An arginine on one of its helices was the most distinctive residue of the site studied on this target, a type II toxin-antitoxin system RelE family toxin from Ferroplasma acidiphilum. The binder was an antibody Fv. All structures and outcomes described here were predicted by computation, and no binding was measured.

Target sequence: MTFEIVLTNEAENFIKKCDKDIRNRILKSIRRLEDDPEIEKPLTSILTGLWSLRIVDYRAIYQIKNNKLTVVVIKIGHRKNVY

Starting design: VH: EVQLQESGPSLVKPSQTLSLTCSVTGDSITNHFWSWIRKFPGNKLEYMGYINPFGSTYYHPSLKSRISITRDTSKNQYYLQLNSVTTEDTATYYCARTGSSYWGQGTSVTVSS VL: DIVLTQSPATLSVTPGDSVSLSCRASQSVSYSLHWYQQKSHESPRLLIKYAVLLESGIPSRFSGSGSGTDFTLSINSVETEDFGMYFCQQSFYYPRTFGGGTKLEIK

Here is the predicted structure of the unmutated complex.
């Protein structure tokens, strides 16, 4: 079942500051959520309802809107300080 | 391989309803978003609307009062109805899997007296 | 509706030239901007998804750049098979919209 991807302004701003190769890698990884939004395990506790996609040294925090078949990529950051 | 084929009339009179069928092979219409797109004389493309895997529809606001997109999952087909057509609805109509290179060949529809 | 303005409307080039096609959005569409090619008597073909991702089977002479409101499709060393129409399309806002197109033609 296919999902549509929406990136917030915060996620866009992070990506556009990246080098070309890193930007392409991030977007290619995010695109996989179109077909498999549950490829990772969901976050727990205070972050319940959110998910984290692993992208080498980066993480993309996203929400799955199942009733609209939409994935909202909320924010992207380095794995050490994205949470 | 995914293939799409439009079928329907090539000529429709003003005020009538345009009805088109998209037949899909090689993929289930319940797993993707499926679109109707039209190309006007002068090479302008318009995204008319789409139907999602749940059967929910999304229409261009300018068409909302006269467009309907439906499907028959047992036939793996989805449909376009456009009511009350005018000569401004003359276009080539395409069905497509949304966001992909899987488009039908297109069917030319002329609205004329 | 989001208006996508493509420029130039027509681009006349000789095979081997490198070209850039512009698409400007009336408001930010983030990375949700895609590029299609349509040759005469053919259906559109997806070239670039999410502004920068080259589709499988598309020659590497095609590339995309930009985000937000300003986007570019580049063709390095145009080949004779590249002549035709090019459209940008956004999927960030409902309804999805297309640009008016750029015709790439032989000089």
């Amino acid at each position: 079942m296919t999902f549509e991807i929406v990136l917030t302004n915060e996620a866009e701003n992070f990506i556009k500051k990246c080098d070309k190769d890193i930007r392409n890698r991030i977007l290619k990884s995010i695109r996989r959520l179109e077909d498999d939004p549950e490829i990772e395990k969901p976050l727990t506790s205070i972050l319940t309802g959110l998910w984290s996609l692993r992208i080498v040294d980066y993480r993309a925090i996203y929400q799955i809107k199942n009733n609209k078949l939409t994935v909202v990529v909320i924010k992207i950051g380095h794995r050490k300080n994205v949470y | 391989e995914v293939q799409l084929q439009e079928s329907g009339p090539s000529l429709v009179k003003p005020s009538q309803t345009l009805s088109l069928t998209c037949s899909v092979t090689g993929d289930s219409i319940t797993n993707h978003f499926w679109s109707w797109i039209r190309k006007f004389p002068g090479n302008k493309l318009e995204y008319m609307g789409y139907i999602n895997p749940f059967g929910s529809t999304y229409y261009h606001p300018s068409l909302k009062s006269r467009i309907s997109i439906t499907r028959d999952t047992s036939k793996n087909q989805y449909y376009l109805q456009l009511n009350s057509v005018t000569t401004e609805d003359t276009a080539t109509y395409y069905c497509a899997r949304t966001g992909s290179s899987y488009w039908g060949q297109g069917t030319s529809v002329t609205v004329s007296s | 509706d989001i208006v996508l303005t493509q420029s130039p409307a027509t681009l006349s080039v000789t095979p081997g030239d490198s070209v850039s096609l512009s698409c400007r959005a009336s408001q930010s569409v983030s990375y949700s901007l895609h590029w299609y090619q349509q040759k005469s008597h053919e259906s559109p073909r997806l070239l670039i998804k999410y502004a920068v991702l080259l589709e499988s089977g598309i020659p590497s002479r095609f590339s995309g750049s930009g985000s937000g409101t300003d986007f570019t499709l580049s063709i390095n060393s145009v080949e004779t098979e590249d002549f035709g129409m090019y459209f940008c399309q956004q999927s960030f806002y409902y309804p999805r919209t297309f640009g008016g197109g750029t015709k790439l033609e032989i000089k």

Numbering is sequential along each chain. The prefixes H: and L: mark the binder's heavy and light chains, and unprefixed residues belong to the target.

In the starting model that arginine, Arg31, lay against L:Lys49, L:Tyr50 and L:Leu53 and formed a salt bridge with L:Glu55. Nearby, L:Tyr31 rested between the target's helices, while the heavy chain covered Met1, Thr2, Glu4 and Leu69.

## Round 1

Binding of the H:F33H/L:S28D/L:Y50S variant was predicted to fall far below that of the starting design. No reliable pose emerged. H:Phe33 had packed against Glu4 and Leu69, L:Ser28 had hydrogen-bonded to Glu12, and L:Tyr50 had spanned Ile5, Arg31 and Glu34. Lost aromatic surface or an aspartate facing Glu12 could each have contributed.

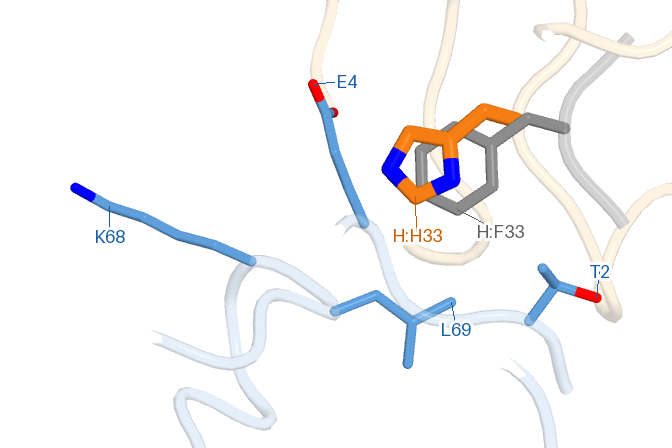
H:F33H near Thr2, Glu4 and Leu69, with the old side chain in gray, the new one in orange and target residues in blue. Dashes in these pictures mark polar contacts in a single prediction; the discussion ignores those that don't recur across predictions.

## Round 2

With H:F54L, the modelled complex seemed about as tightly bound as before. Leucine kept the phenylalanine's contacts with Met1 and Leu69 and added Asn67, suggesting that this hydrophobic patch did not require a ring. The starting design remained the running best.

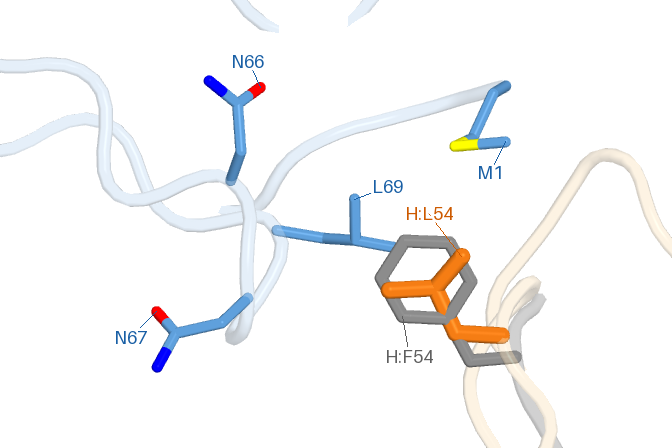
H:F54L beside Met1, Asn67 and Leu69.

## Round 3

The H:N31G/H:P53R/L:Y50D binder was predicted to hold the target far more loosely and was set aside. Its position on the target was uncertain. H:Asn31 had made backbone hydrogen bonds with Thr2, and H:Pro53 had lain against Met1 and Leu69. Arginine would bring charge to that nonpolar patch, while aspartate at L:50 would replace a hydrogen bond to Glu34 with likely repulsion. Neither effect was isolated.

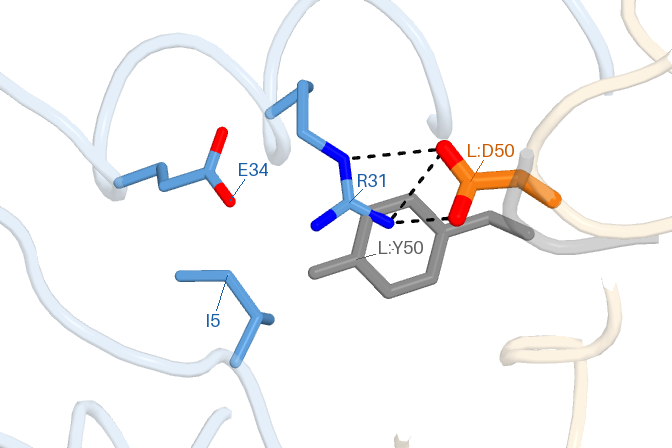
L:Y50D with Ile5, Arg31 and Glu34.

## Round 4

The L:Y31F/L:K49N/L:F92L changes severely compromised predicted affinity and were not kept. Phenylalanine at L:31 preserved the packing against Glu12, Ile15, Lys16, Arg23 and Leu27 but lost the hydrogen bond to the Lys16 backbone. L:Asn49 gave up the salt bridge to Glu34 and only grazed Arg31, and L:Leu92 lost the contact with Val6. L:Ser67 and L:Gly68 also released Glu12, leaving several possible causes.

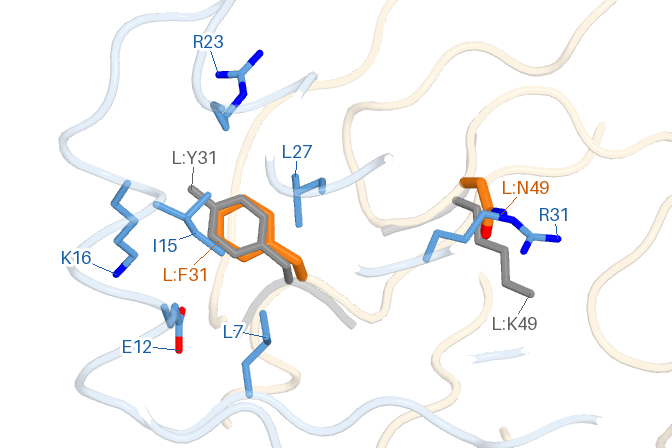
L:Y31F and L:K49N among Glu12, Lys16, Leu27 and Arg31.

## Round 5

Modelling H:N31R/H:T98N/L:Y31F suggested better binding, and this design became the running best. H:Arg31 retained the backbone-to-backbone hydrogen bond with Thr2, and H:Asn98 brushed Glu4, where threonine had made no lasting contact. L:Phe31 added Leu7 to the tyrosine's packing partners. Elsewhere, L:Tyr94 gained a hydrogen bond to Glu4, L:Val52 met Asn24 and L:Ser67 met Lys16.

No single change could be credited. However, L:Y31F and the release of Glu12 by L:Ser67 and L:Gly68 were shared with round 4, so that round's loss more probably involved L:K49N or L:F92L.

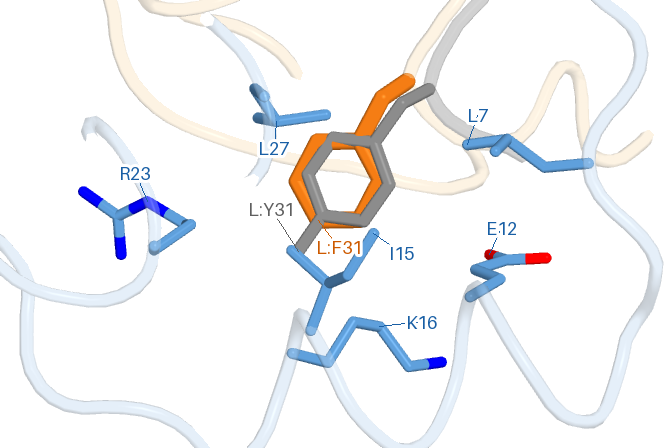
L:Y31F amid Leu7, Ile15, Lys16 and Leu27.

## Round 6

For L:L53I, the computed result was a large loss of binding relative to the running best. Leucine had lain across Asn24, Leu27, Lys28 and Arg31, whereas isoleucine missed Asn24. L:Phe31 also lost Leu7, and L:Tyr50 lost Ile5. Branching closer to the backbone may have fitted the helix poorly and unsettled its neighbours, so leucine stayed.

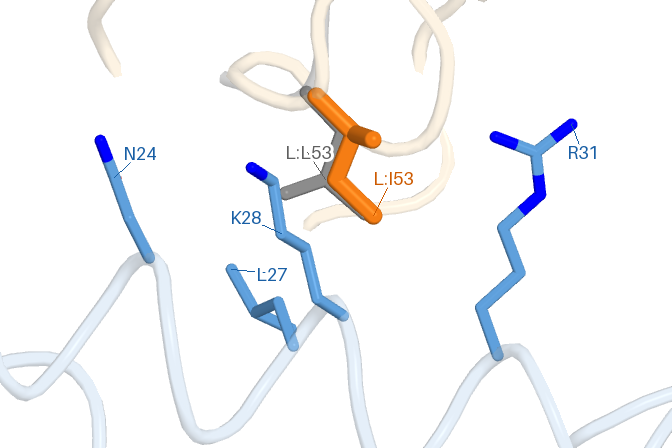
L:L53I against Asn24, Leu27, Lys28 and Arg31.

## Round 7

With L:E55L, the predicted complex seemed much more loosely bound. The glutamate's salt bridge to Arg31 gave way to a marginal contact. Since Arg31 also lay close to the positive L:Lys49, the acid probably helped to balance the local charge, and it was retained.

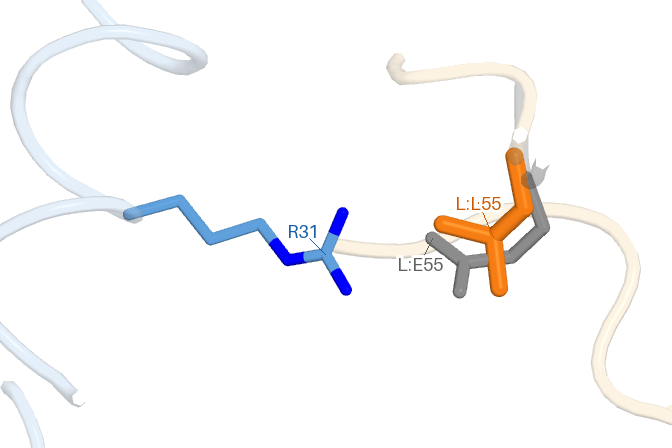
L:E55L next to Arg31.

## Round 8

The H:R31F/L:F31Q/L:R96N binder was expected to bind far more weakly and was discarded. It adopted a different pose, in which H:Phe31 met Leu27 instead of Thr2. L:Gln31 and L:Asn96 made no stable contact, so both the packing between the helices and the salt bridge from L:Arg96 to Glu4 were gone. The rearrangement prevented attribution to any one change.

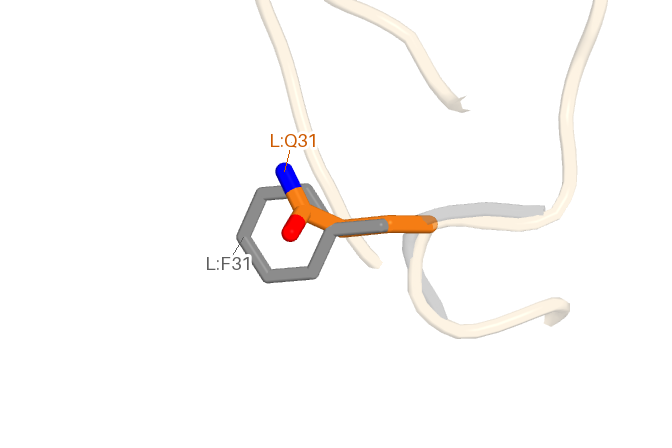
L:F31Q with the old binder laid onto the new pose and no target residue near enough to draw.

## Round 9

The H:F54Y/L:F31I/L:Y50M changes sharply reduced predicted affinity, and the running best stood. The binder could not be placed with confidence. Tyrosine added a hydroxyl to the ring that had met Met1, Asn67 and Leu69, while the light chain lost two broadly packed aromatics. As in rounds 1 and 3, replacing L:Tyr50 coincided with an unresolved pose, though always alongside other changes.

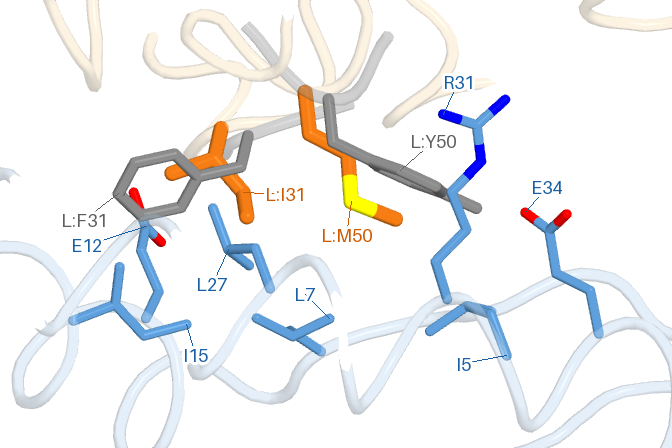
L:F31I and L:Y50M near Ile5, Leu7, Leu27, Arg31 and Glu34.

## Round 10

Modelling L:F31V suggested poorer binding. Valine touched only Leu7, giving up Glu12, Ile15, Lys16, Arg23 and Leu27. New hydrogen bonds from H:His32 to Thr2, H:Asn98 to Glu4 and L:Ser30 to the Leu7 backbone apparently did not compensate. The pocket seemed to need more bulk, and phenylalanine was kept.

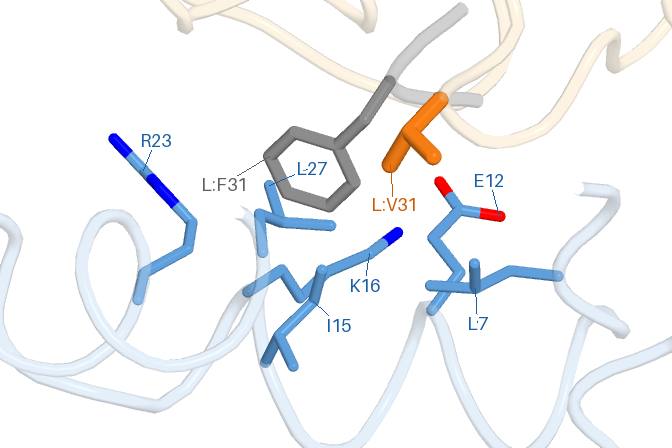
L:F31V with Leu7, Glu12, Ile15, Arg23 and Leu27.

## Round 11

Predicted binding of the L:E55D variant showed a loss relative to the running best, though a smaller one than with leucine. The salt bridge to Arg31 survived, so the contacts alone did not explain the decline. Aspartate may have supplied the charge with less favorable reach, and glutamate remained.

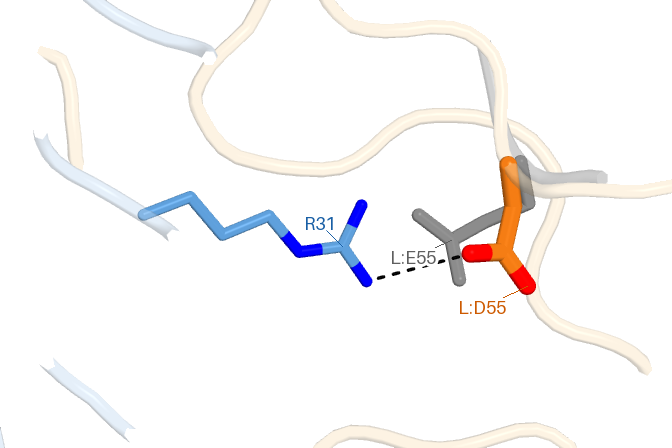
L:E55D facing Arg31.

## Round 12

With L:V52L, the modelled complex seemed more loosely bound. Leucine exchanged the valine's contact with Asn24 for Arg23 and Leu27. Meanwhile L:Phe31 lost Arg23 and L:Ser67 lost Lys16, although L:Gly68 regained its hydrogen bond to Glu12. The longer side chain may have intruded on the phenylalanine's packing, and valine stayed.

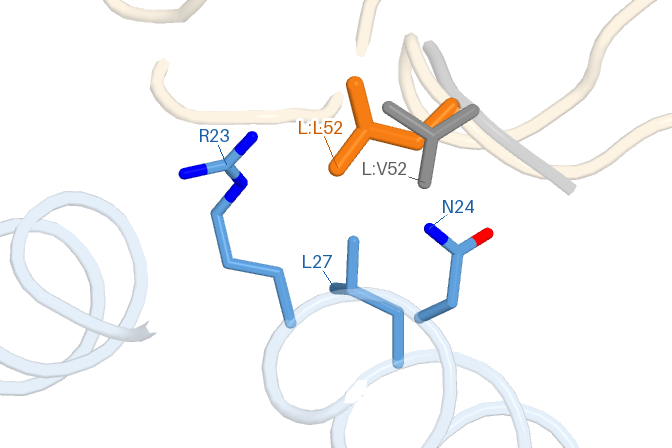
L:V52L beside Arg23, Asn24 and Leu27.

## Round 13

On this binder, H:F54L was predicted to tighten binding, and it was carried forward into a new running best. Both side chains packed against Met1, Asn67 and Leu69, so the contacts offered no explanation. Because the same change had been neutral in round 2, its benefit may have depended on the changes adopted in round 5.

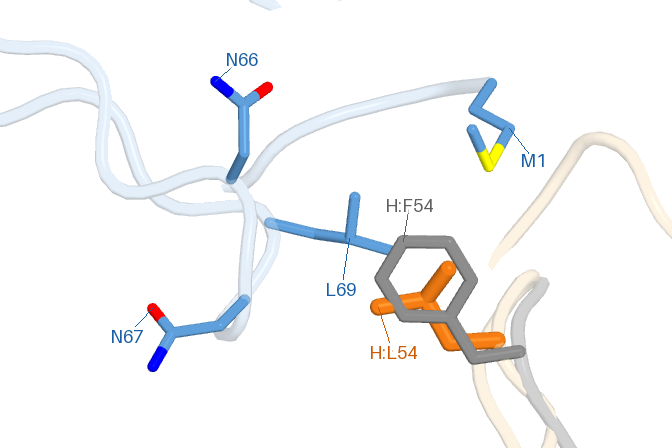
H:F54L with Met1, Asn66, Asn67 and Leu69.

## Round 14

The H:F33L/L:S30N/L:R96L changes greatly weakened predicted affinity and were dropped. H:Leu33 kept Glu4 but lost Leu69, while L:Asn30 lay against Glu12 as serine had. L:Leu96 forfeited the salt bridge to Glu4, and H:His32 gained a hydrogen bond to Thr2. The two lost contacts were the likelier causes, but could not be separated.

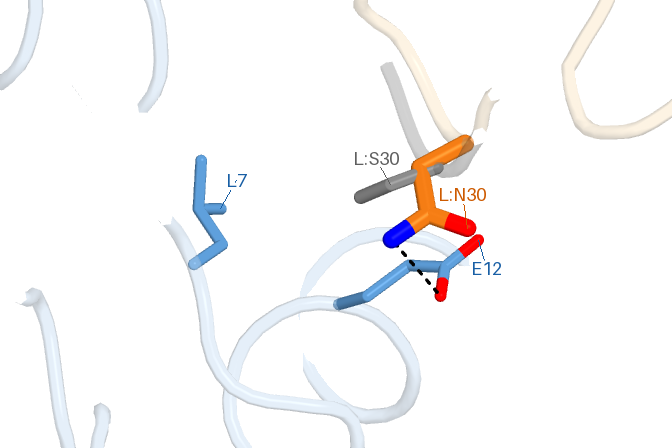
L:S30N near Leu7 and Glu12.

## Round 15

Modelling L:F92Y suggested essentially unchanged binding. Phenylalanine had only skimmed Leu7, whereas tyrosine hydrogen-bonded to its backbone. The new bond may merely have offset the cost of taking the polar groups out of water, and the change was not adopted.

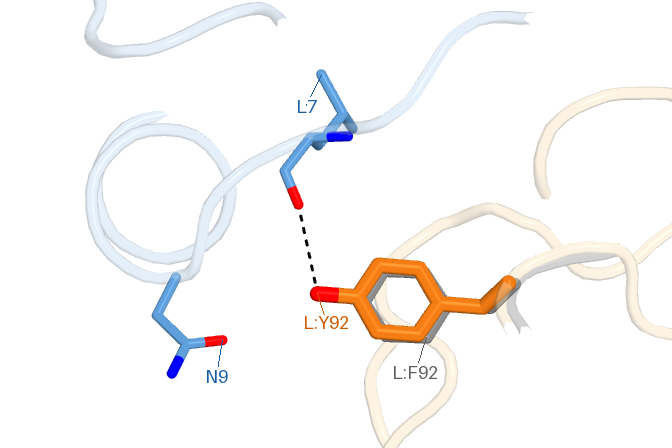
L:F92Y beside Leu7 and Asn9.

## Round 16

For L:R96K, the prediction was approximate parity with the running best. Lysine preserved the salt bridge to Glu4, suggesting that positive charge mattered more than the particular group carrying it. Arginine was left in place.

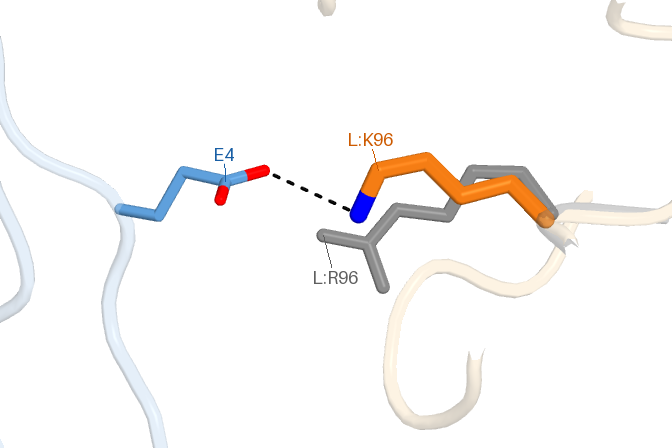
L:R96K facing Glu4.

## The final design and the demands of the site

The best design overall came from round 13 and carried H:N31R/H:F54L/H:T98N/L:Y31F. Its interface was modelled with confidence, and it was predicted to bind far better than the starting design.

Final design: VH: EVQLQESGPSLVKPSQTLSLTCSVTGDSITRHFWSWIRKFPGNKLEYMGYINPLGSTYYHPSLKSRISITRDTSKNQYYLQLNSVTTEDTATYYCARNGSSYWGQGTSVTVSS VL: DIVLTQSPATLSVTPGDSVSLSCRASQSVSFSLHWYQQKSHESPRLLIKYAVLLESGIPSRFSGSGSGTDFTLSINSVETEDFGMYFCQQSFYYPRTFGGGTKLEIK

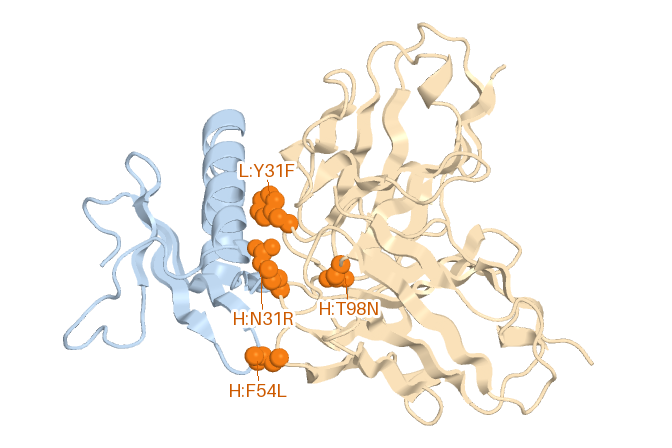
The whole final complex, with the target in pale blue, the binder in pale orange and side chains that differ from the start as orange spheres.

Along the helices, the predictions favored a large aromatic at L:31 to fill the pocket around Ile15 and Leu27, leucine at L:53 and the compact valine at L:52. Opposite Arg31, they favored glutamate at L:55 over either aspartate or leucine. Keeping L:Tyr50 and L:Lys49, which both engaged Arg31 and Glu34, also appeared prudent, although neither was changed alone.

On the strand side, the predictions were consistent with a positive residue at L:96 to pair with Glu4, whether arginine or lysine. Met1 and Leu69 suited hydrophobic partners, with leucine at H:54 equalling or bettering phenylalanine, supported by H:Phe33 and H:Pro53. H:31 held Thr2 through its backbone, and L:92 accepted either phenylalanine or tyrosine.

The predictions argued against shrinking L:31, lengthening L:52, moving the branch point at L:53 or removing a charged partner of Arg31 or Glu4. Overall, they favored closely fitted hydrophobic side chains flanked by complementary charges.